Target, a DNA-binding helix-turn-helix domain-containing protein from unclassified Candidatus Rokubacteria (possibly one domain of it): MTSTPSTAPVSPAPTPVASQTAGYHGAVSEFKRRLIESTLHQARGNRTHAARALGLQRTYLLRLIRDLGVAAPPPPQRRRRSAA

Starting antibody Fv: VH: EVQLVQSGAEVKKPGESLKISCKGSGYTKTRPIIGWVRQMPGKGLEWMGIIMIDFSDTRYSPSFQGQVTISADKSITTAYLQWSSLKASDTAMYYCARAKTVRGYIAFDLWGQGTLVTVSS VL: DIVMTQTPLSSPVTLGQPASISCRSSQSLLNDYDINQLSWLQQRPGQPPRLLIYEASKRDSGVPDRFSGSGAGTDFTLKISRVEAEDVGVYYCMQSVSWPLTFGGGTKVEIK

This is the structural model for those sequences.
């Protein structure tokens, strides 16, 4: 699994194997998912902060979360008046 | 078949430490989020916190912040709940649960069998 | 914290008759996609909780169609169209729209 011929200095944190089974588009989708998951983790679930960190509009990030099946922490409770 | 299997029941004295486990089996394809839930005898459910196992990223309920430690071992898909010094008021059933995520929001769709912790003098 | 209030606390029901359980939240449970982020759980005596309904109205896999969820915003209902003996237990609502996650106090369904 890990032992390709070692003429390349491969980082021990490679992208998941899914890139090999899903082709180019699958590899890109997996990279996007991981980047977004990591960014949301660092933003503690705050979608606005994560979008800013990624240079994306918030609504576009929300679409990516939905479409890529991103696993994310719940967002923090906002400090605004409650809505009914 | 996907299961969450928890460690067995514990009988402890106040002041002792304890670490209980929740192991996922047959589930390695997504980044699991595991929640811990307390149920005191005859009482309802209380969310204690969650861990995203791949990041060891934890979120605690404010009621449990500083009271317990939630951790994980990603290599064996296991989450842990740990006390450094048990109190009699920690006597309860403890459940772990896996979150399914839809659009980045969660619902707990798979539950462990529970670990009964009894703390008495 | 979003407070979840369930009524009734206890619901004795004649076998074969409907049951209805209410859950009210102190804040809207609409998520960023305008979907209500409310779950219903069943806990049979001596068993762990089991997911019945997510997103207010969607049944989880393997849940009988006699269970249905409805409601929006802050006001939600779980209905059992025809109570069976195995439906005895405690039912909980849970919000997962924002941290911290919170449960309702539970509603005990029992056969009278």
């Amino acid at each position: 699994m890990t032992s390709t011929p070692s003429t390349a200095p491969v980082s021990p944190a490679p992208t998941p194997v899914a890139s090999q089974t899903a082709g180019y588009h699958g590899a890109v989708s997996e990279f996007k998912r991981r980047l977004i998951e990591s960014t949301l983790h660092q933003a503690r679930g705050n979608r606005t902060h994560a979008a800013r960190a990624l240079g994306l509009q918030r609504t576009y990030l929300l679409r990516l979360i939905r479409d890529l099946g991103v696993a994310a922490p719940p967002p923090p409770q906002r400090r605004r008046r409650s809505a009914a | 078949e996907v299961q969450l299997v928890q460690s067995g029941a514990e009988v402890k004295k106040p002041g002792e430490s304890l670490k209980i486990s929740c192991k996922g089996s047959g589930y390695t394809k997504t980044r699991p989020i595991i929640g811990w839930v307390r149920q005191m005898p005859g009482k309802g459910l209380e969310w204690m916190g969650i861990i995203m196992i791949d990041f060891s990223d934890t979120r605690y309920s404010p009621s449990f912040q500083g009271q317990v430690t939630i951790s994980a071992d990603k290599s064996i898909t296991t989450a842990y709940l740990q006390w450094s010094s048990l109190k009699a008021s920690d006597t309860a059933m403890y459940y772990c649960a896996r979150a399914k995520t839809v659009r980045g929001y969660i619902a707990f769709d798979l539950w462990g069998q529970g670990t009964l912790v009894t703390v008495s003098s | 914290d979003i407070v979840m209030t369930q009524t009734p606390l206890s619901s004795p029901v004649t076998l074969g008759q409907p049951a209805s359980i209410s859950c009210r939240s102190s804040q809207s449970l609409l998520n960023d996609y305008d979907i209500n982020q409310l779950s219903w759980l069943q806990q049979r005596p001596g068993q762990p909780p089991r997911l019945l309904i997510y997103e207010a109205s969607k049944r989880d896999s393997g849940v009988p169609d006699r269970f249905s969820g409805s409601g929006a915003g802050t006001d939600f209902t779980l209905k059992i169209s025809r109570v069976e003996a195995e439906d005895v237990g405690v039912y909980y609502c849970m919000q997962s729209v924002s941290w911290p996650l919170t449960f309702g106090g539970g509603t005990k369904v029992e056969i009278k």

The site combined a helical surface of the target, bearing Glu37, His41, Arg47, Arg58, Leu62 and Arg66, with a proline-rich loop that included Ala71 through Gln77. In the starting design, heavy-chain CDR-H1 and CDR-H2 covered the region around Glu37 and His41, while CDR-H3 and light-chain CDR-L1 faced the arginines and Leu62. CDR-H2, CDR-H3 and CDR-L3 shared the loop.

All structures and binding outcomes here were predicted by computation, not measured. Residues were numbered sequentially along each chain, without an antibody numbering scheme. Each mutant was built from and compared with the parent, meaning the best design up to that point.

As a result of heavy-chain p.Ile33Val and p.Tyr105Arg, predicted affinity fell sharply. In the parent, Ile33 had only grazed target Ala72, whereas Tyr105 had rested against target Pro75. The mutant could not be placed reliably on the target, so its contacts were unknown. Trading an aromatic ring for a positive charge near an arginine-rich surface was a plausible cause, although the two replacements were not separated. Neither was kept.

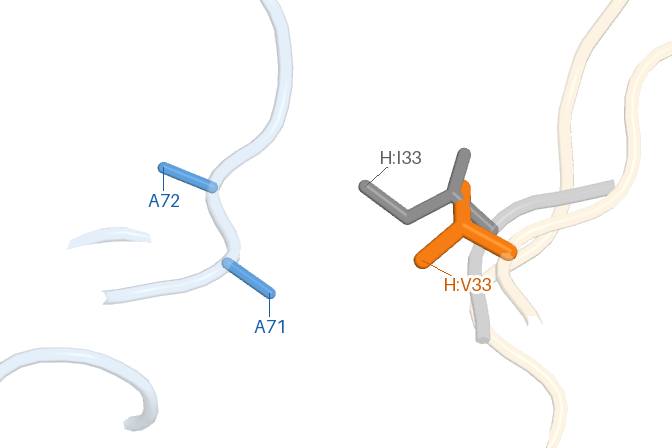
Heavy-chain p.Ile33Val overlaid on the parent's pose, with the old side chain in gray, the new one in orange, and target Ala71 and Ala72 in blue. Only one of the repeated predictions is pictured each time, with dashes for its possible hydrogen bonds; the text goes by what most predictions agree on, which may be fewer bonds.

Heavy-chain p.Tyr105Phe was expected to weaken the complex greatly. Phenylalanine preserved the ring that had met target Pro75, yet again no dependable binding arrangement emerged. This suggested a role for the tyrosine hydroxyl, though the parent's contacts did not reveal one. Tyrosine was retained.

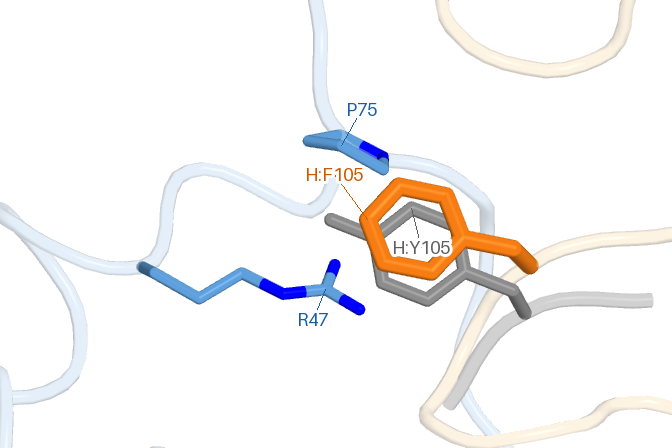
Heavy-chain p.Tyr105Phe with target Arg47 and Pro75.

The binder bearing heavy-chain p.Met52Tyr and light-chain p.Trp99Glu outperformed the parent in the predictions. Tyr52 kept methionine's packing against target Ala72 and Pro73, reached His41 and hydrogen-bonded to the Ala72 backbone. Glu99 still touched target Pro74, but lacked tryptophan's contact with Pro76 and its backbone-to-backbone bonds with Pro75 and Gln77.

Nearby, heavy-chain Arg31, Arg59 and Tyr105 gained contacts with target Arg33, Pro73 and Pro74, respectively, while heavy-chain Ile50 and light-chain Leu101 lost touch with Pro74. A tyrosine bridging helix and loop could explain the gain, as could an added acid facing a basic target, so neither replacement could be credited alone. This mutant became the parent.

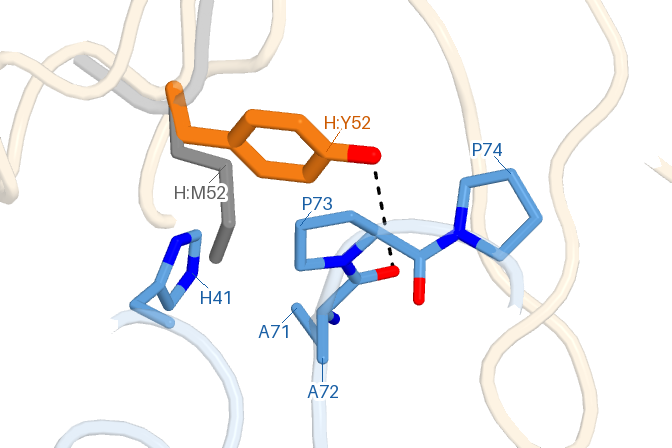
Heavy-chain p.Met52Tyr with target His41 and Ala71 through Pro74.

For predicted binding, light-chain p.Leu101Tyr was beneficial. Leucine at this CDR-L3 position no longer had a persistent target contact, whereas tyrosine reached Pro74. Aromatic faces pair well with proline rings, which probably outweighed the accompanying loss of packing between heavy-chain Arg59 and target Arg44. The replacement was carried forward.

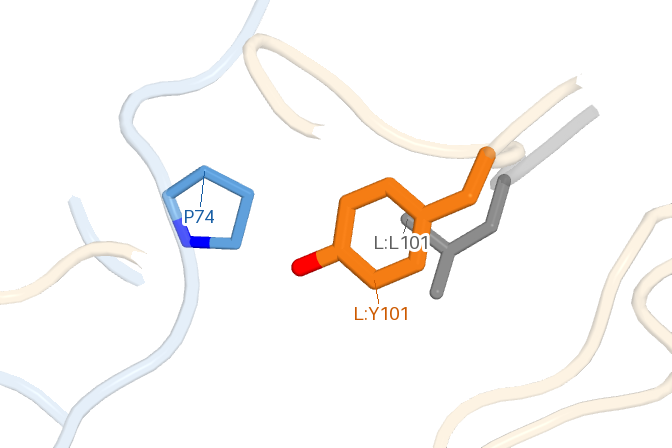
Light-chain p.Leu101Tyr with target Pro74.

Carrying heavy-chain p.Gly104Ser and light-chain p.Ser98Gln, the binder was predicted to attach about as firmly as the parent. Gly104 had hydrogen-bonded to target Arg47 through its backbone; serine also bonded to Arg47 and added a backbone bond with Val70. Gln98 stayed against target Gln77 but lost the hydrogen bond that Ser98 had made there. Gain and loss may have cancelled, and the parent was unchanged.

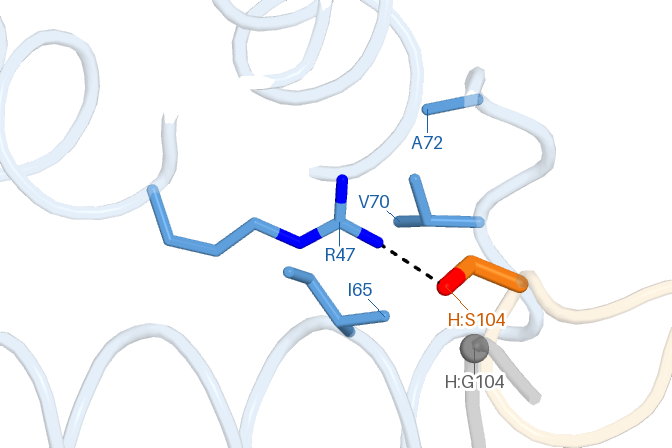
Heavy-chain p.Gly104Ser with target Arg47, Ile65, Val70 and Ala72.

With heavy-chain p.Asp54Asn and p.Arg103Glu, computed affinity dropped steeply. Asp54 in CDR-H2 had formed a salt bridge with target Arg34, and neutral asparagine held no lasting contact. Glu103 lay against target Arg66, as arginine had, without forming a salt bridge, and light-chain Tyr33 also met Arg66. The lost charge pair was one likely cost, but the charge reversal could have contributed. Both replacements were discarded.

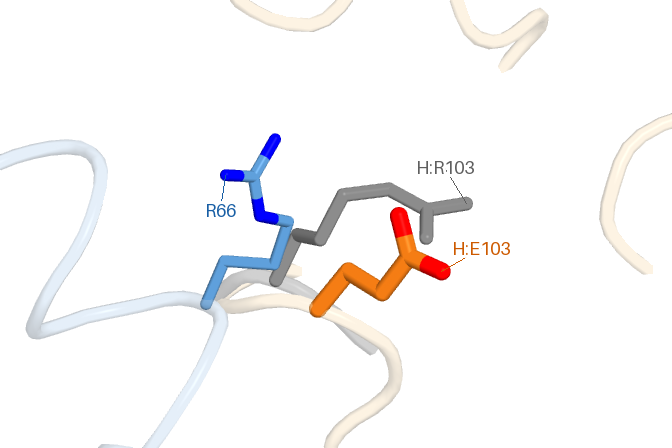
Heavy-chain p.Arg103Glu with target Arg66.

Heavy-chain p.Phe55Asp was expected to destabilize the complex severely. The CDR-H2 phenylalanine had lain across target Glu37, Ser38 and His41, whereas aspartate engaged only His41, through packing and a hydrogen bond. Reduced coverage of the helix and a negative charge near Glu37 probably cost more than that bond returned. The parent was retained.

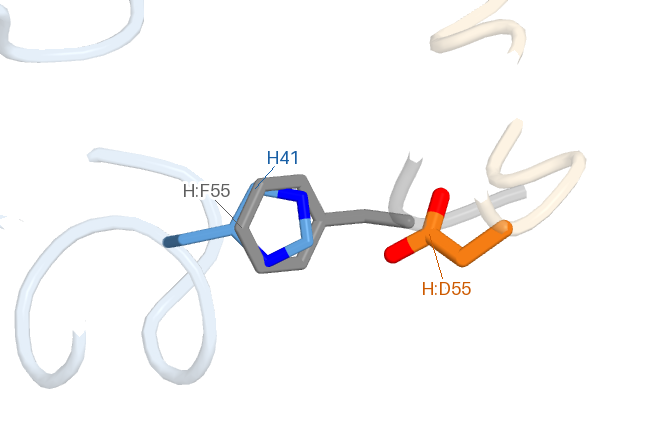
Heavy-chain p.Phe55Asp with target His41, the parent overlaid on the mutant's pose.

The mutant bearing light-chain p.Tyr33Trp underperformed the parent in predicted binding. Tyr33 in CDR-L1 had both touched target Leu62 and hydrogen-bonded to its backbone. Tryptophan contacted Leu62 and Arg66 but lacked the bond, and a new salt bridge between light-chain Asp32 and target Arg47 did not make up the difference. The larger ring apparently suited this helix less well and was not adopted.

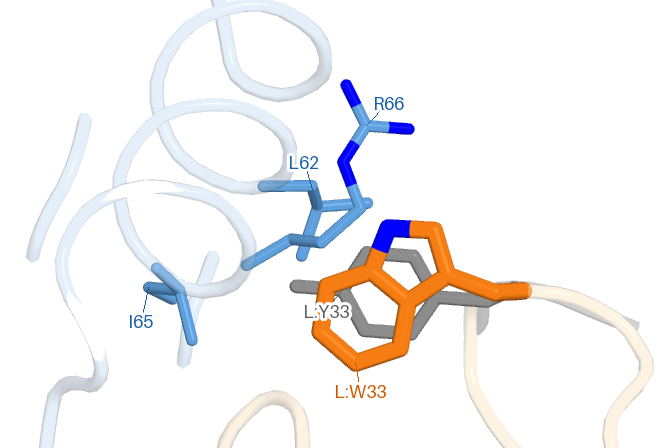
Light-chain p.Tyr33Trp with target Leu62, Ile65 and Arg66.

For modelled binding, heavy-chain p.Asp54Ser together with light-chain p.Tyr33Asn was harmful. Ser54 gave up the salt bridge to target Arg34, while Asn33 preserved both the packing and the backbone hydrogen bond at target Leu62. The missing salt bridge was again the visible loss, although removing the aromatic ring may also have mattered. Neither replacement was kept.

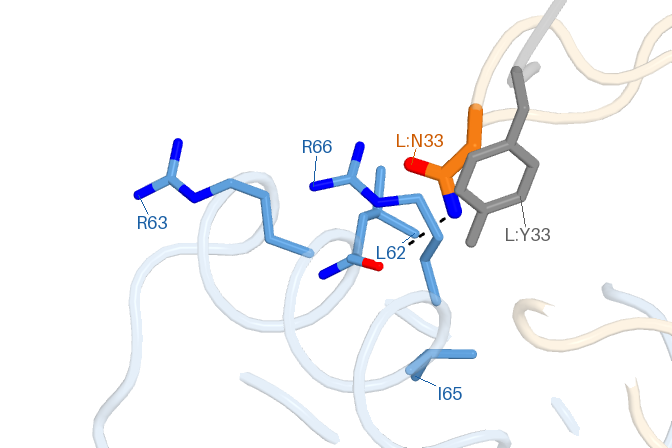
Light-chain p.Tyr33Asn with target Leu62, Arg63, Ile65 and Arg66.

Carrying light-chain p.Asp32Tyr, the binder was predicted to attach far less firmly. Tyrosine maintained the contact with target Leu62 but could not reproduce aspartate's salt bridge to Arg58. Added packing of heavy-chain Arg31 against target Glu37, and of light-chain Tyr33 against target Arg66, did not compensate. Negative charge therefore appeared important at this CDR-L1 position, and aspartate stayed.

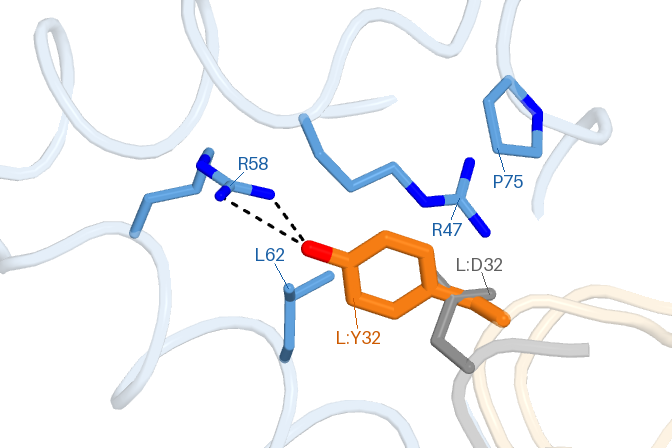
Light-chain p.Asp32Tyr with target Arg47, Arg58, Leu62 and Pro75.

As a result of heavy-chain p.Arg103Phe and light-chain p.Tyr101Phe, predicted affinity decreased. The phenylalanines kept their predecessors' contacts with target Arg66 and Pro74, respectively, and light-chain Tyr33 gained one with Arg66. The contacts thus offered no explanation for the decline. The parent was unchanged.

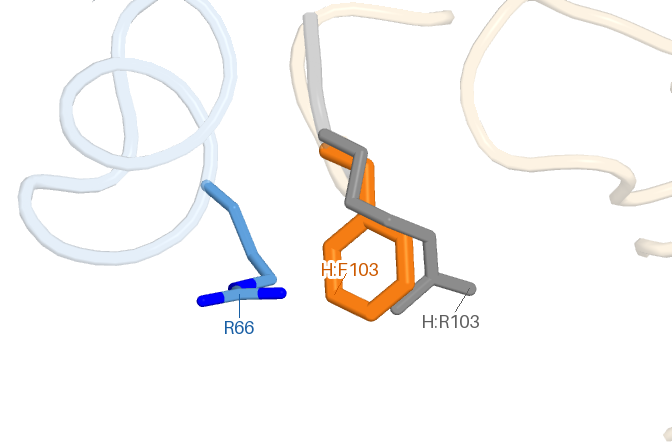
Heavy-chain p.Arg103Phe with target Arg66.

Heavy-chain p.Phe55His was expected to strengthen the complex. Histidine gave up phenylalanine's contact with target Ser38 but stayed against Glu37 and His41 and hydrogen-bonded to both. Its ring can donate and accept hydrogen bonds while still offering a flat surface, which probably suited this polar helix face better than either phenylalanine or aspartate. This mutant became the parent.

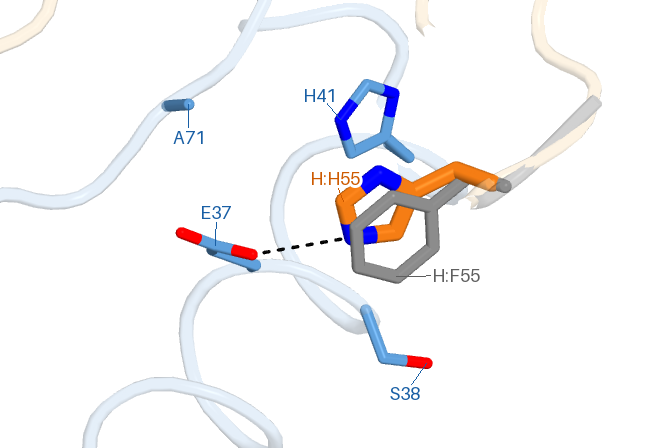
Heavy-chain p.Phe55His with target Glu37, Ser38, His41 and Ala71.

The binder bearing light-chain p.Ser96Asp fell short of the parent in the predictions. Neither residue at this CDR-L3 position consistently touched the target. However, heavy-chain Tyr105 lost its packing against target Pro74 and Pro75, while heavy-chain Thr101 and light-chain Tyr33 picked up target Gly69 and Arg66, respectively. The new charge may have acted indirectly by shifting CDR-H3. Serine was retained.

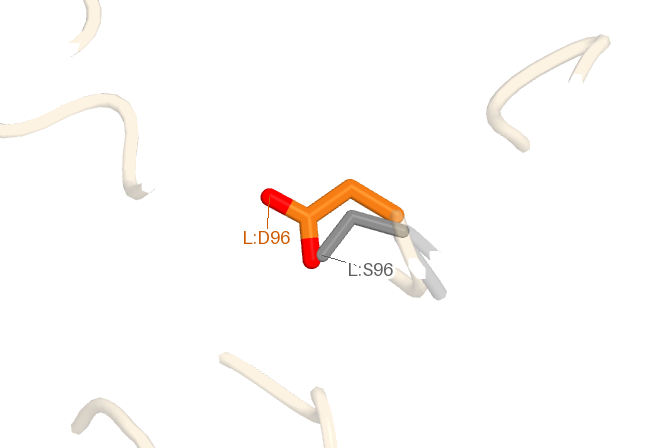
Light-chain p.Ser96Asp, with no target residue near enough to be drawn.

For computed binding, heavy-chain p.His55Gln combined with light-chain p.Tyr33Arg was very harmful. Gln55 still touched target His41 but lost both hydrogen bonds and the packing against Glu37. Light-chain Arg33 remained against target Leu62 without the backbone bond and brought positive charge close to Arg66. Either change could have been costly, despite a new salt bridge from light-chain Asp32 to target Arg47. Both were discarded.

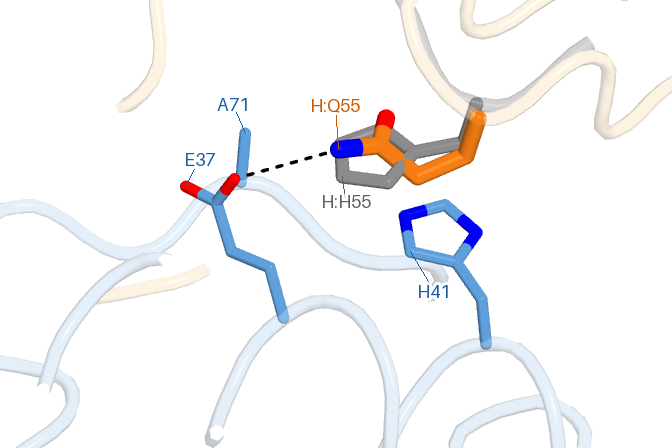
Heavy-chain p.His55Gln with target Glu37, His41 and Ala71.

Carrying light-chain p.Pro100Leu, the binder was predicted to attach less firmly. Neither residue made a stable target contact, so direct interactions did not account for the result. Proline restricts the backbone and may have held CDR-L3 in a shape that presented its neighbours to the target loop. It was left in place.

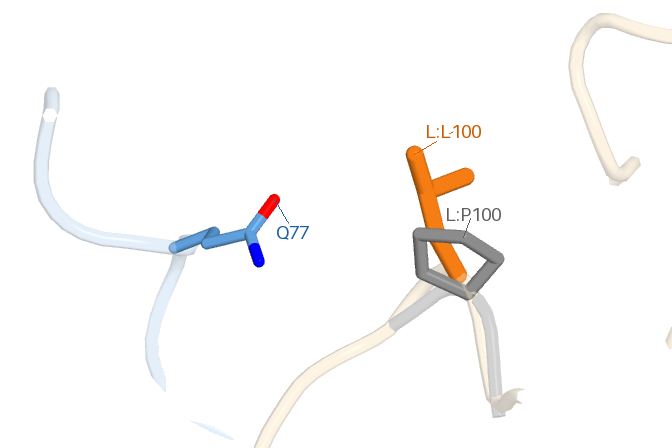
Light-chain p.Pro100Leu with target Gln77.

Following heavy-chain p.Arg103Tyr and p.Gly104Tyr, modelled affinity decreased greatly. The packing against target Arg66 and the backbone bond to Arg47 gave way to glancing contacts, Tyr103 with target Gly69 and Val70, and Tyr104 with Val70. Heavy-chain Tyr105 also left target Pro74 and Pro75, although light-chain Tyr33 gained Arg66. Two bulky rings probably distorted CDR-H3, and neither was adopted.

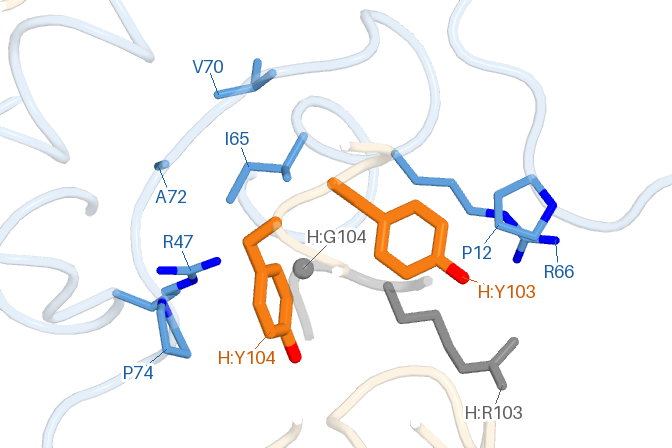
Heavy-chain p.Arg103Tyr and p.Gly104Tyr with target residues including Arg47, Arg66, Val70 and Pro74.

Heavy-chain p.Asp57Thr was expected to leave the strength of the complex essentially unchanged. Threonine stayed against target His41 but lacked aspartate's hydrogen bond to it. That bond seemed dispensable, perhaps because heavy-chain Tyr52 and His55 also engaged His41. With no advantage evident, the parent was retained.

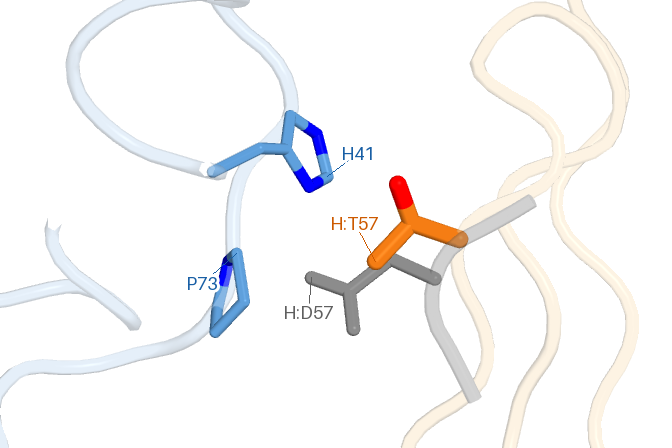
Heavy-chain p.Asp57Thr with target His41 and Pro73.

The mutant bearing heavy-chain p.Arg103Lys and p.Tyr105Leu underperformed the parent in predicted binding. Lysine preserved the positive charge and the contact with target Arg66, which light-chain Tyr33 now also touched. Leucine, however, held neither of tyrosine's contacts with target Pro74 and Pro75. Loss of the ring was the likelier cause, though it was not isolated. Neither replacement was kept.

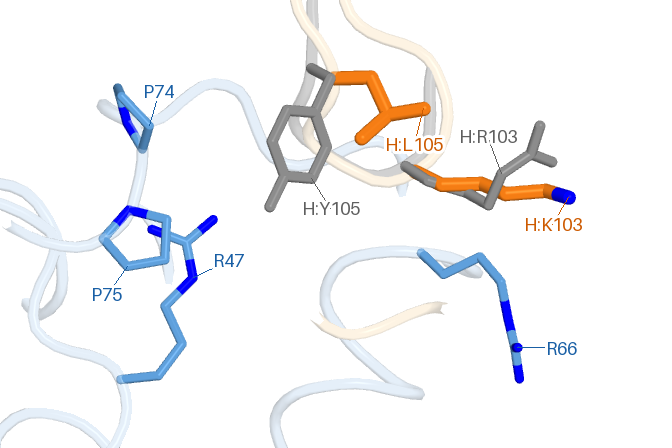
Heavy-chain p.Arg103Lys and p.Tyr105Leu with target Arg47, Arg66, Pro74 and Pro75.

The best design overall carried heavy-chain p.Met52Tyr and p.Phe55His with light-chain p.Trp99Glu and p.Leu101Tyr. It was predicted to bind far better than the starting design, and its interface was modelled with confidence.

Its sequence was: VH: EVQLVQSGAEVKKPGESLKISCKGSGYTKTRPIIGWVRQMPGKGLEWMGIIYIDHSDTRYSPSFQGQVTISADKSITTAYLQWSSLKASDTAMYYCARAKTVRGYIAFDLWGQGTLVTVSS VL: DIVMTQTPLSSPVTLGQPASISCRSSQSLLNDYDINQLSWLQQRPGQPPRLLIYEASKRDSGVPDRFSGSGAGTDFTLKISRVEAEDVGVYYCMQSVSEPYTFGGGTKVEIK

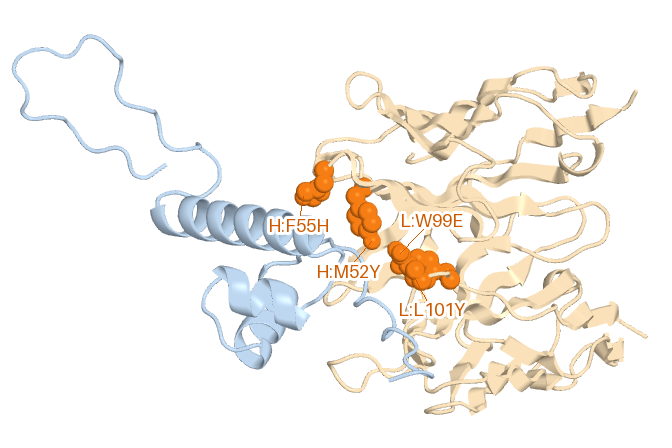
The whole final complex, with the target in pale blue, the binder in pale orange and side chains differing from the start as orange spheres.

Taken together, the predictions favored tyrosines along the target's proline-rich loop: heavy-chain Tyr52 at Ala72 and Pro73, heavy-chain Tyr105 at Pro74 and Pro75, and light-chain Tyr101 at Pro74. Tyr52 was supported only jointly with light-chain Glu99. On the target's helices, they favored a hydrogen-bonding ring, heavy-chain His55, at Glu37 and His41; an acid, light-chain Asp32, opposite Arg58; and light-chain Tyr33 at the Leu62 backbone. They were also consistent with keeping heavy-chain Asp54 and Arg103 and a small residue at heavy-chain position 104, although these were varied only in double mutants. Heavy-chain position 57 tolerated threonine.

The predictions disfavored replacing heavy-chain Tyr105, even with phenylalanine, crowding CDR-H3 with further rings, or giving up the salt bridge to target Arg58. Mutants that placed like charges near target Glu37 or Arg66 also fared poorly, as did those that altered light-chain Ser96 or Pro100, residues that appeared to support the interface without steadily touching the target.